The starting design is a 125-residue nanobody, modelled against a winged helix-turn-helix transcriptional regulator from Bacillota. All structures and effects on binding described here are predicted by computation, and none has been measured.

Target: MNLTDIFKMLTDDTRIRLLNILSENQLCVCEVQAVLDISQTNASKHLNKLKAAGLITDEKKSQWSYYYLNDSFWEKNQYLYQYLKEQWHTEDRYINDQKNLKEYISKNIDCTFILK

Starting nanobody: DVQLVESGGGLVQPGGSLRLSCAASGRTISRHSFGWFRQAPGKAREFVVAINRSGSTSDAVSLEGRFTISRDNAKNTVYLQINSLRPEDTAVYYCASTRRKTLRLSSSASTFFYWGQGTLVTVSS

A model of the two together, with the target as the first chain:
Amino acid sequence: MNLTDIFKMLTDDTRIRLLNILSENQLCVCEVQAVLDISQTNASKHLNKLKAAGLITDEKKSQWSYYYLNDSFWEKNQYLYQYLKEQWHTEDRYINDQKNLKEYISKNIDCTFILK
Amino acid sequence: DVQLVESGGGLVQPGGSLRLSCAASGRTISRHSFGWFRQAPGKAREFVVAINRSGSTSDAVSLEGRFTISRDNAKNTVYLQINSLRPEDTAVYYCASTRRKTLRLSSSASTFFYWGQGTLVTVSS
Repeated sequence: MNLTDIFKMLTDDTRIRLLNILSENQLCVCEVQAVLDISQTNASKHLNKLKAAGLITDEKKSQWSYYYLNDSFWEKNQYLYQYLKEQWHTEDRYINDQKNLKEYISKNIDCTFILK
Repeated sequence: DVQLVESGGGLVQPGGSLRLSCAASGRTISRHSFGWFRQAPGKAREFVVAINRSGSTSDAVSLEGRFTISRDNAKNTVYLQINSLRPEDTAVYYCASTRRKTLRLSSSASTFFYWGQGTLVTVSS
């Protein structure tokens, strides 16, 4: 993927928010929905775009895909990763998303319980 | 590929102590959080204790602090120290890991993606 394609992935607010909450955690689409307060369709669309572009990957457990950052991509693009981390720790939107993520995780809720 | 290998199980007397080890390997394994679970005969697998990437720990309150997790990132090894052993601690003990950095309040087995084979601890009466 060339430089322009990378920046095109980063021009969407939702995709930047997804990368932020996935930067240190592995999440399924239901958890992404709850943390970002977005629809399943919107979450799935952007997760699939990030996965197809190679910025994130997933693993299946039971019937659910759990997404996380693609280590190979971010190791090759370490300065981009550090820049994003600086912005995520500075702007209120991303700080709030991280707070919501921590609160969500503390409740011991996962995708298997959400479906019930 | 993440691999977790437990060792150190065996037969111990009530009131004794035991240290279990979990040798961990894999790409970026040092960024994983780890947990110990156990399964007694005829019982469901239950959470014992966990440690996140930063070294913060959480434990099952019912175990009264007798179980301590630690990690040695230089050796990629996670330990479970079990003190004041009781016959009801007899179980297969499992090491598990996840890419989640934060493990707060409780840990469900469904949060952990990688599991070891288990090591048997028997506390003789």

Residues are numbered sequentially along each chain, without an antibody numbering scheme. The binder's CDR3 lies across the target's loop from Glu24 to Gln26 and the strands bearing Glu59, Lys61, Tyr66 and Tyr68, and it also reaches Asn108 and Asp110. CDR1 meets the target's helical Asp71 and Glu75, while Arg53 of CDR2 pairs with the target's Glu24. Each variant is compared with the parent sequence, meaning the best design up to that point.

R104Q replaces a CDR3 arginine that rests against the target's Ser106. The change is computed to be unfavorable, and the variant has no reliable docked position. Arginine's reach or charge may help on this acidic surface, though so modest a contact hardly explains the result.

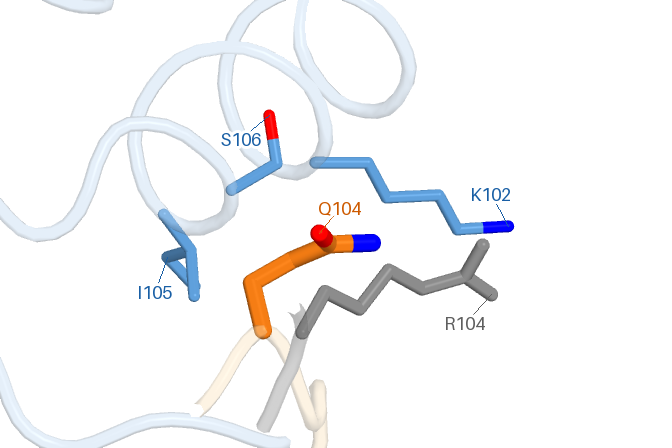
R104Q, overlaid on the parent pose near the target's Lys102, Ile105 and Ser106, with the old side chain gray, the new one orange and target residues blue. Each close-up shows one of several predicted models, with close polar atoms joined by dashes; the discussion ignores those that don't recur across predictions.

The binder's Arg100 forms a salt bridge with the target's Glu31 and a hydrogen bond to the backbone of Gln26. R100K, which keeps the positive charge, is computed to be unfavorable. The complex can no longer be placed with confidence. Lysine probably cannot serve both partners as arginine's broad, flat guanidinium group does.

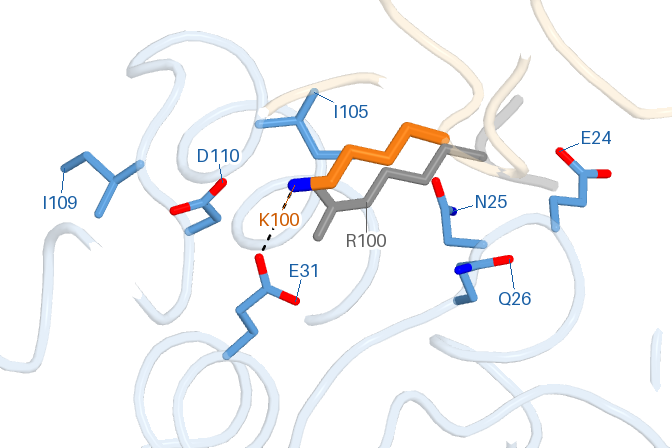
R100K beside the target's Asn25, Gln26, Glu31 and Ile109.

Y114N shrinks a CDR3 tyrosine that packs against the target's Glu59 and hydrogen-bonds to it. This is computed to be unfavorable and leaves the binding mode uncertain. Asparagine can form hydrogen bonds, but it likely lacks the length and surface to cover this strand.

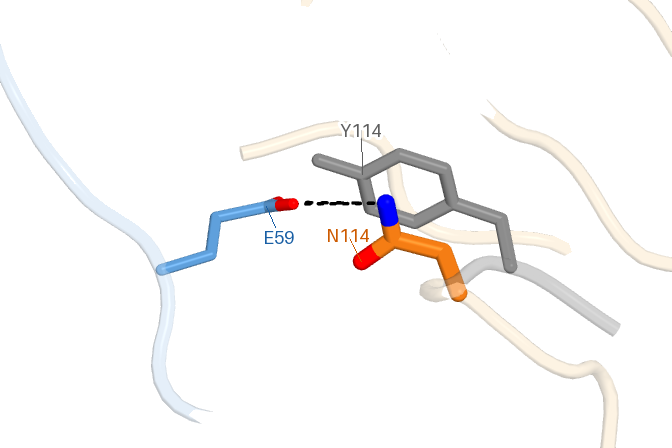
Y114N next to the target's Glu59.

K101Q neutralizes a CDR3 lysine that packs on the target's Glu24, forms a salt bridge with it, and bonds to Asn25 through its own backbone. The change is computed to be favorable, and it enters the parent sequence. Gln101 keeps the backbone bond but gives up the Glu24 contacts, while the binder's Arg27 now leans on Asp71. These contacts do not readily explain the gain. An exposed salt bridge may simply be worth little once the cost of displacing water is paid.

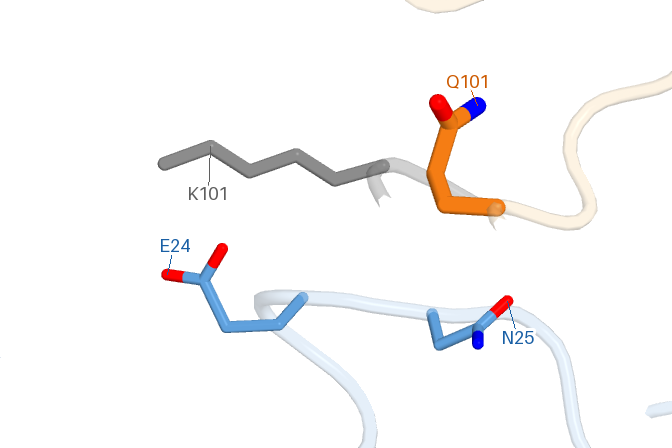
K101Q with the target's Glu24 and Asn25.

In CDR1, Arg27 now touches the target's Asp71 as well as pairing with Glu75, and R27D reverses its charge. The computed effect is unfavorable, with no dependable pose. An aspartate facing these carboxylates would plausibly be repelled.

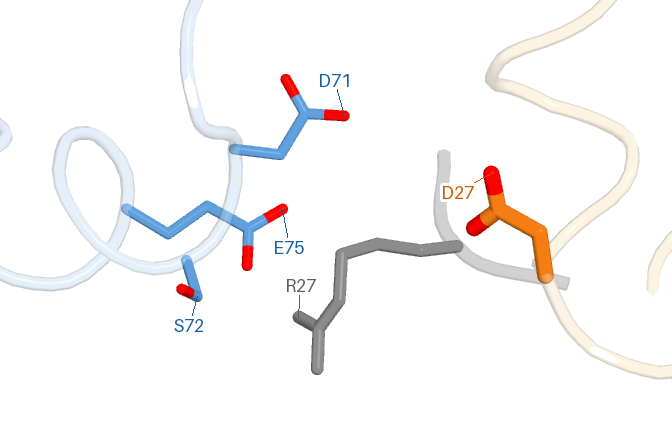
R27D near the target's Asp71, Ser72 and Glu75.

R99Y puts an aromatic ring in place of a CDR3 arginine that lies on the target's Gln26 and Tyr68 and, in the current parent, forms a salt bridge with Asp71. It is computed to be unfavorable. No convincing arrangement emerges, perhaps because tyrosine offers bulk without the flexibility and charge needed to reach Asp71.

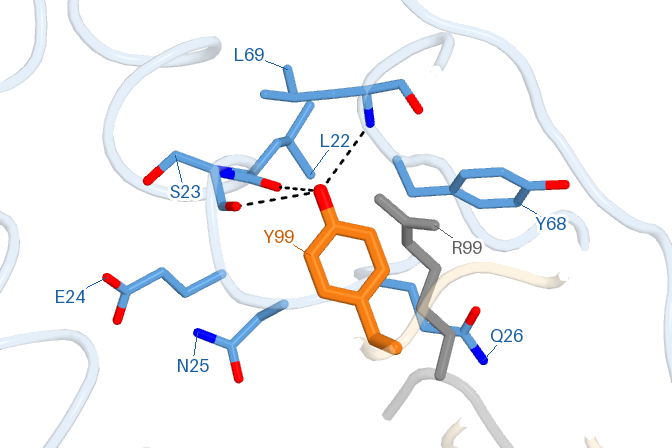
R99Y among target residues including Gln26, Tyr68 and Leu69.

The binder's Phe113 packs against the target's Glu59, Lys61 and Tyr66, and F113L trades its ring for a smaller, branched side chain. This change is computed to be favorable and is carried forward with K101Q. Leu113 keeps those contacts and adds Gln26, to which the binder's Thr98 and the backbone of Arg99 now hydrogen-bond. The binder's Arg31 also packs on Asp71, although Arg27 loses Asp71 and Glu75, and Arg100 leaves Tyr66. The smaller residue may let CDR3 settle more closely around Gln26.

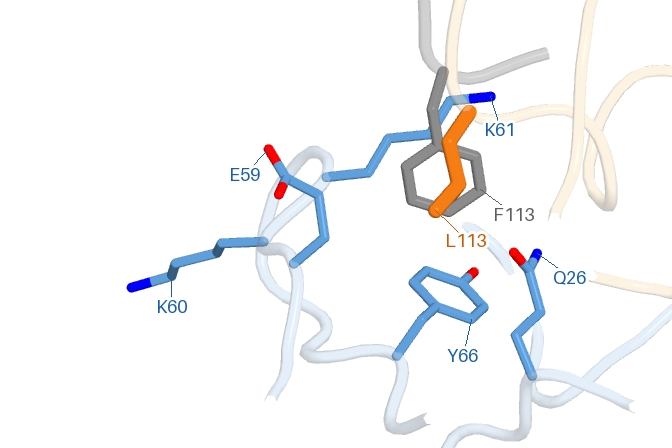
F113L with the target's Gln26, Glu59, Lys61 and Tyr66.

S110Q lengthens a CDR3 serine that hydrogen-bonds to the target's Asp110. The change is computed to be neutral, so the parent sequence keeps serine. Gln110 packs against Asp110, and the binder's Ser108 takes up the hydrogen bond, which may compensate for the one lost.

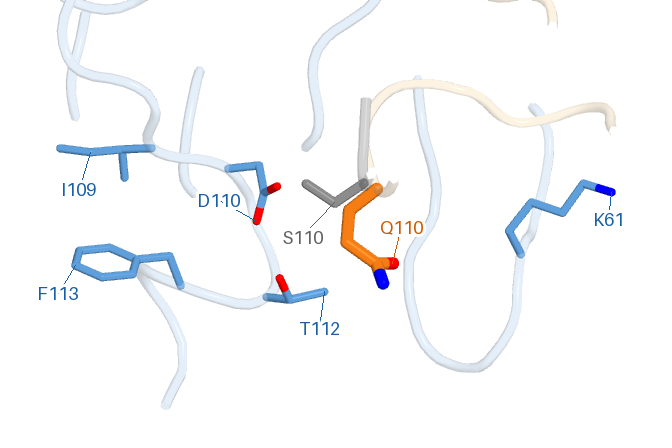
S110Q near the target's Lys61, Ile109 and Asp110.

R99G removes the side chain that spans the target's Gln26, Tyr68 and Asp71, from a residue whose backbone also bonds to Gln26. It is computed to be strongly unfavorable, and the binder finds no well-defined placement. Glycine provides neither packing nor charge and probably loosens the loop. Together with the tyrosine variant, this suggests that the site needs both.

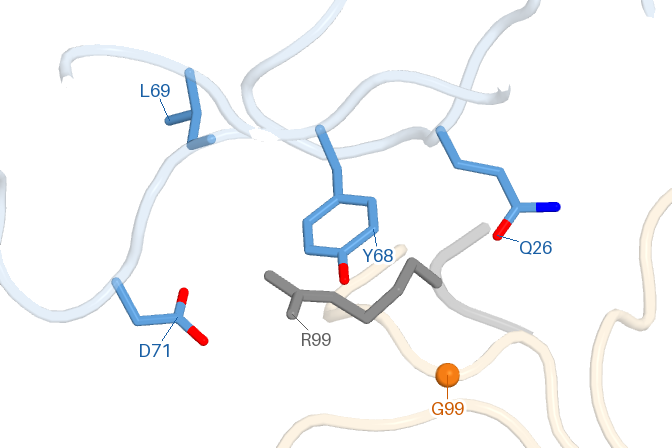
R99G overlaid on the parent pose, with the target's Gln26, Tyr68, Leu69 and Asp71.

The binder's Phe112 engages the target through a backbone hydrogen bond to Lys61. Removing its ring with F112G is computed to be highly unfavorable. The binder shifts, and Gly112 only grazes Lys61 and Asp110. The binder's Thr28 loses its hydrogen bond to Asp71, and Thr98 and the Arg99 backbone lose theirs to Gln26. Arg99 makes new contacts with Gln26 and Glu59, but the binder's Asp1 ends up close to the like-charged Glu59. The ring may therefore brace CDR3 from within.

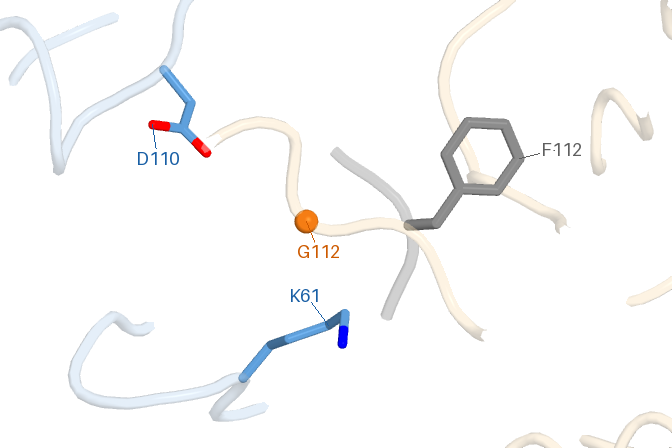
F112G beside the target's Lys61 and Asp110.

T102S removes a methyl group from a CDR3 threonine that packs on the target's Ile105 and hydrogen-bonds to Asn25 through both backbone and side chain. The computed effect is unfavorable. Ser102 retains all of these contacts, and the binder's Arg104 gains one with Ser106, so the contacts do not account for the loss. Threonine's branch may fill space better or stiffen the loop.

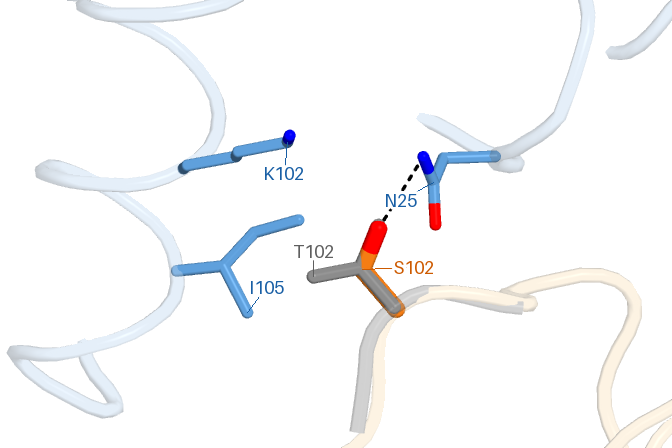
T102S with the target's Asn25, Lys102 and Ile105.

F112Y adds a hydroxyl to the binder phenylalanine whose backbone bonds to the target's Lys61. This small addition is computed to be strongly unfavorable, leaving no trustworthy pose. The backbone contact cannot explain that. If the ring occupies a snug, nonpolar space that supports CDR3, both emptying that space and adding a polar group would be costly.

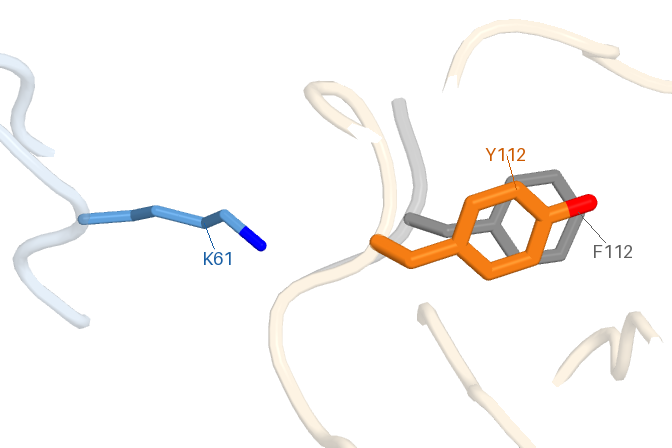
F112Y next to the target's Lys61.

T102G strips the whole side chain from the binder threonine that meets the target's Asn25 and Ile105. It is computed to be very unfavorable, and the docking becomes uncertain. Glycine loses the hydroxyl and the packing surface while adding flexibility, which may be why it costs more than serine.

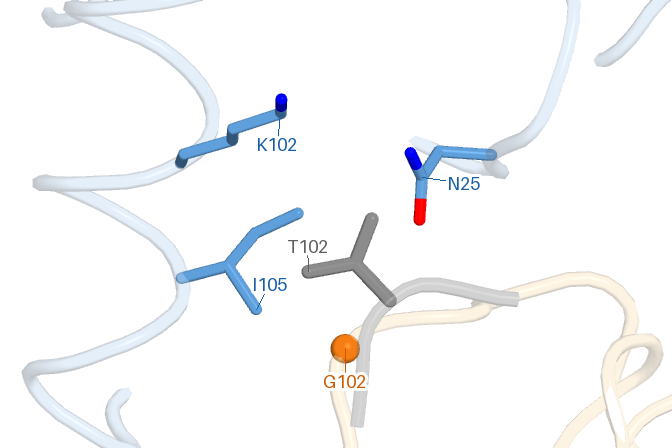
T102G near the target's Asn25, Lys102 and Ile105.

Y114W enlarges the binder tyrosine that lies against the target's Glu59 and hydrogen-bonds to it. The change is computed to be strongly favorable and joins the parent sequence. Trp114 gives up the hydrogen bond but packs on both Glu59 and Tyr68. Taken with the asparagine variant, this suggests that broad aromatic coverage matters more here than a polar bond.

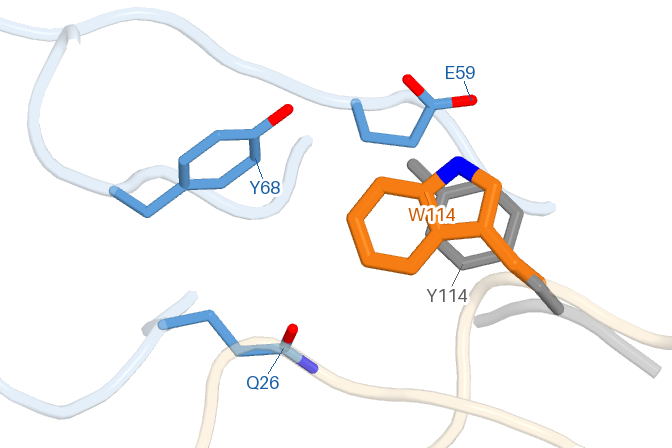
Y114W with the target's Gln26, Glu59 and Tyr68.

R100P replaces a CDR3 arginine that now packs on the target's Asn25, bonds to the backbones of Gln26 and Ile109, and pairs with Glu31. Proline is computed to be highly unfavorable, and no reliable complex results. Like lysine it lacks the guanidinium group, but it also loses the charge and may distort the loop.

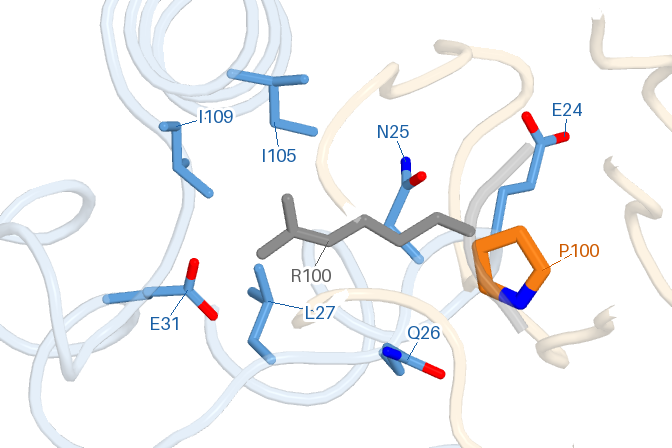
R100P overlaid on the parent pose, with the target's Asn25, Gln26, Glu31 and Ile109.

The best design is K101Q/F113L/Y114W. It has a confidently modelled interface and is predicted to bind much better than the starting nanobody.

Final nanobody: DVQLVESGGGLVQPGGSLRLSCAASGRTISRHSFGWFRQAPGKAREFVVAINRSGSTSDAVSLEGRFTISRDNAKNTVYLQINSLRPEDTAVYYCASTRRQTLRLSSSASTFLWWGQGTLVTVSS

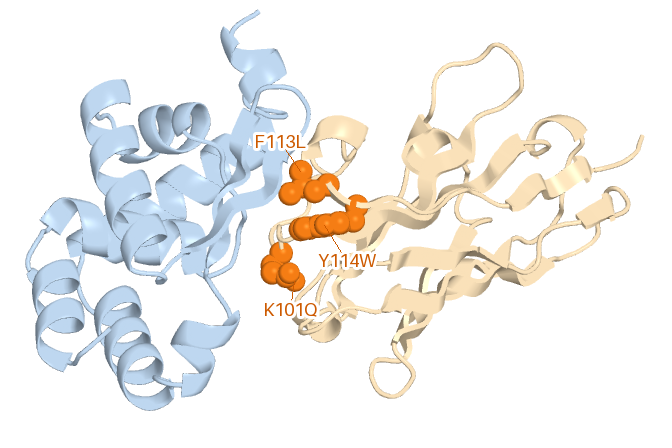
The final complex, with the target pale blue, the binder pale orange and the changed side chains as orange spheres.

For this target, the predictions favor a CDR3 that fits closely around Asn25 and Gln26 and covers the neighboring strands. They favor arginine at binder positions 99 and 100, reaching the target's Asp71 and Glu31, and threonine at 102 against Asn25 and Ile105. Over the strands, they favor a compact leucine at 113 and a broad tryptophan at 114, with phenylalanine kept at 112, probably to support the loop. Positive charge is not preferred everywhere: arginine does better than glutamine at 104, but glutamine does better than lysine at 101, where backbone bonding persists. Position 110 accepts serine or glutamine.

The predictions argue against aspartate at binder position 27, glycine at 99, 102 or 112, lysine or proline at 100, and a small polar residue at 114. Tyrosine at 99 or 112 and serine at 102 are also disfavored, so even a single added hydroxyl or missing methyl can matter at this interface.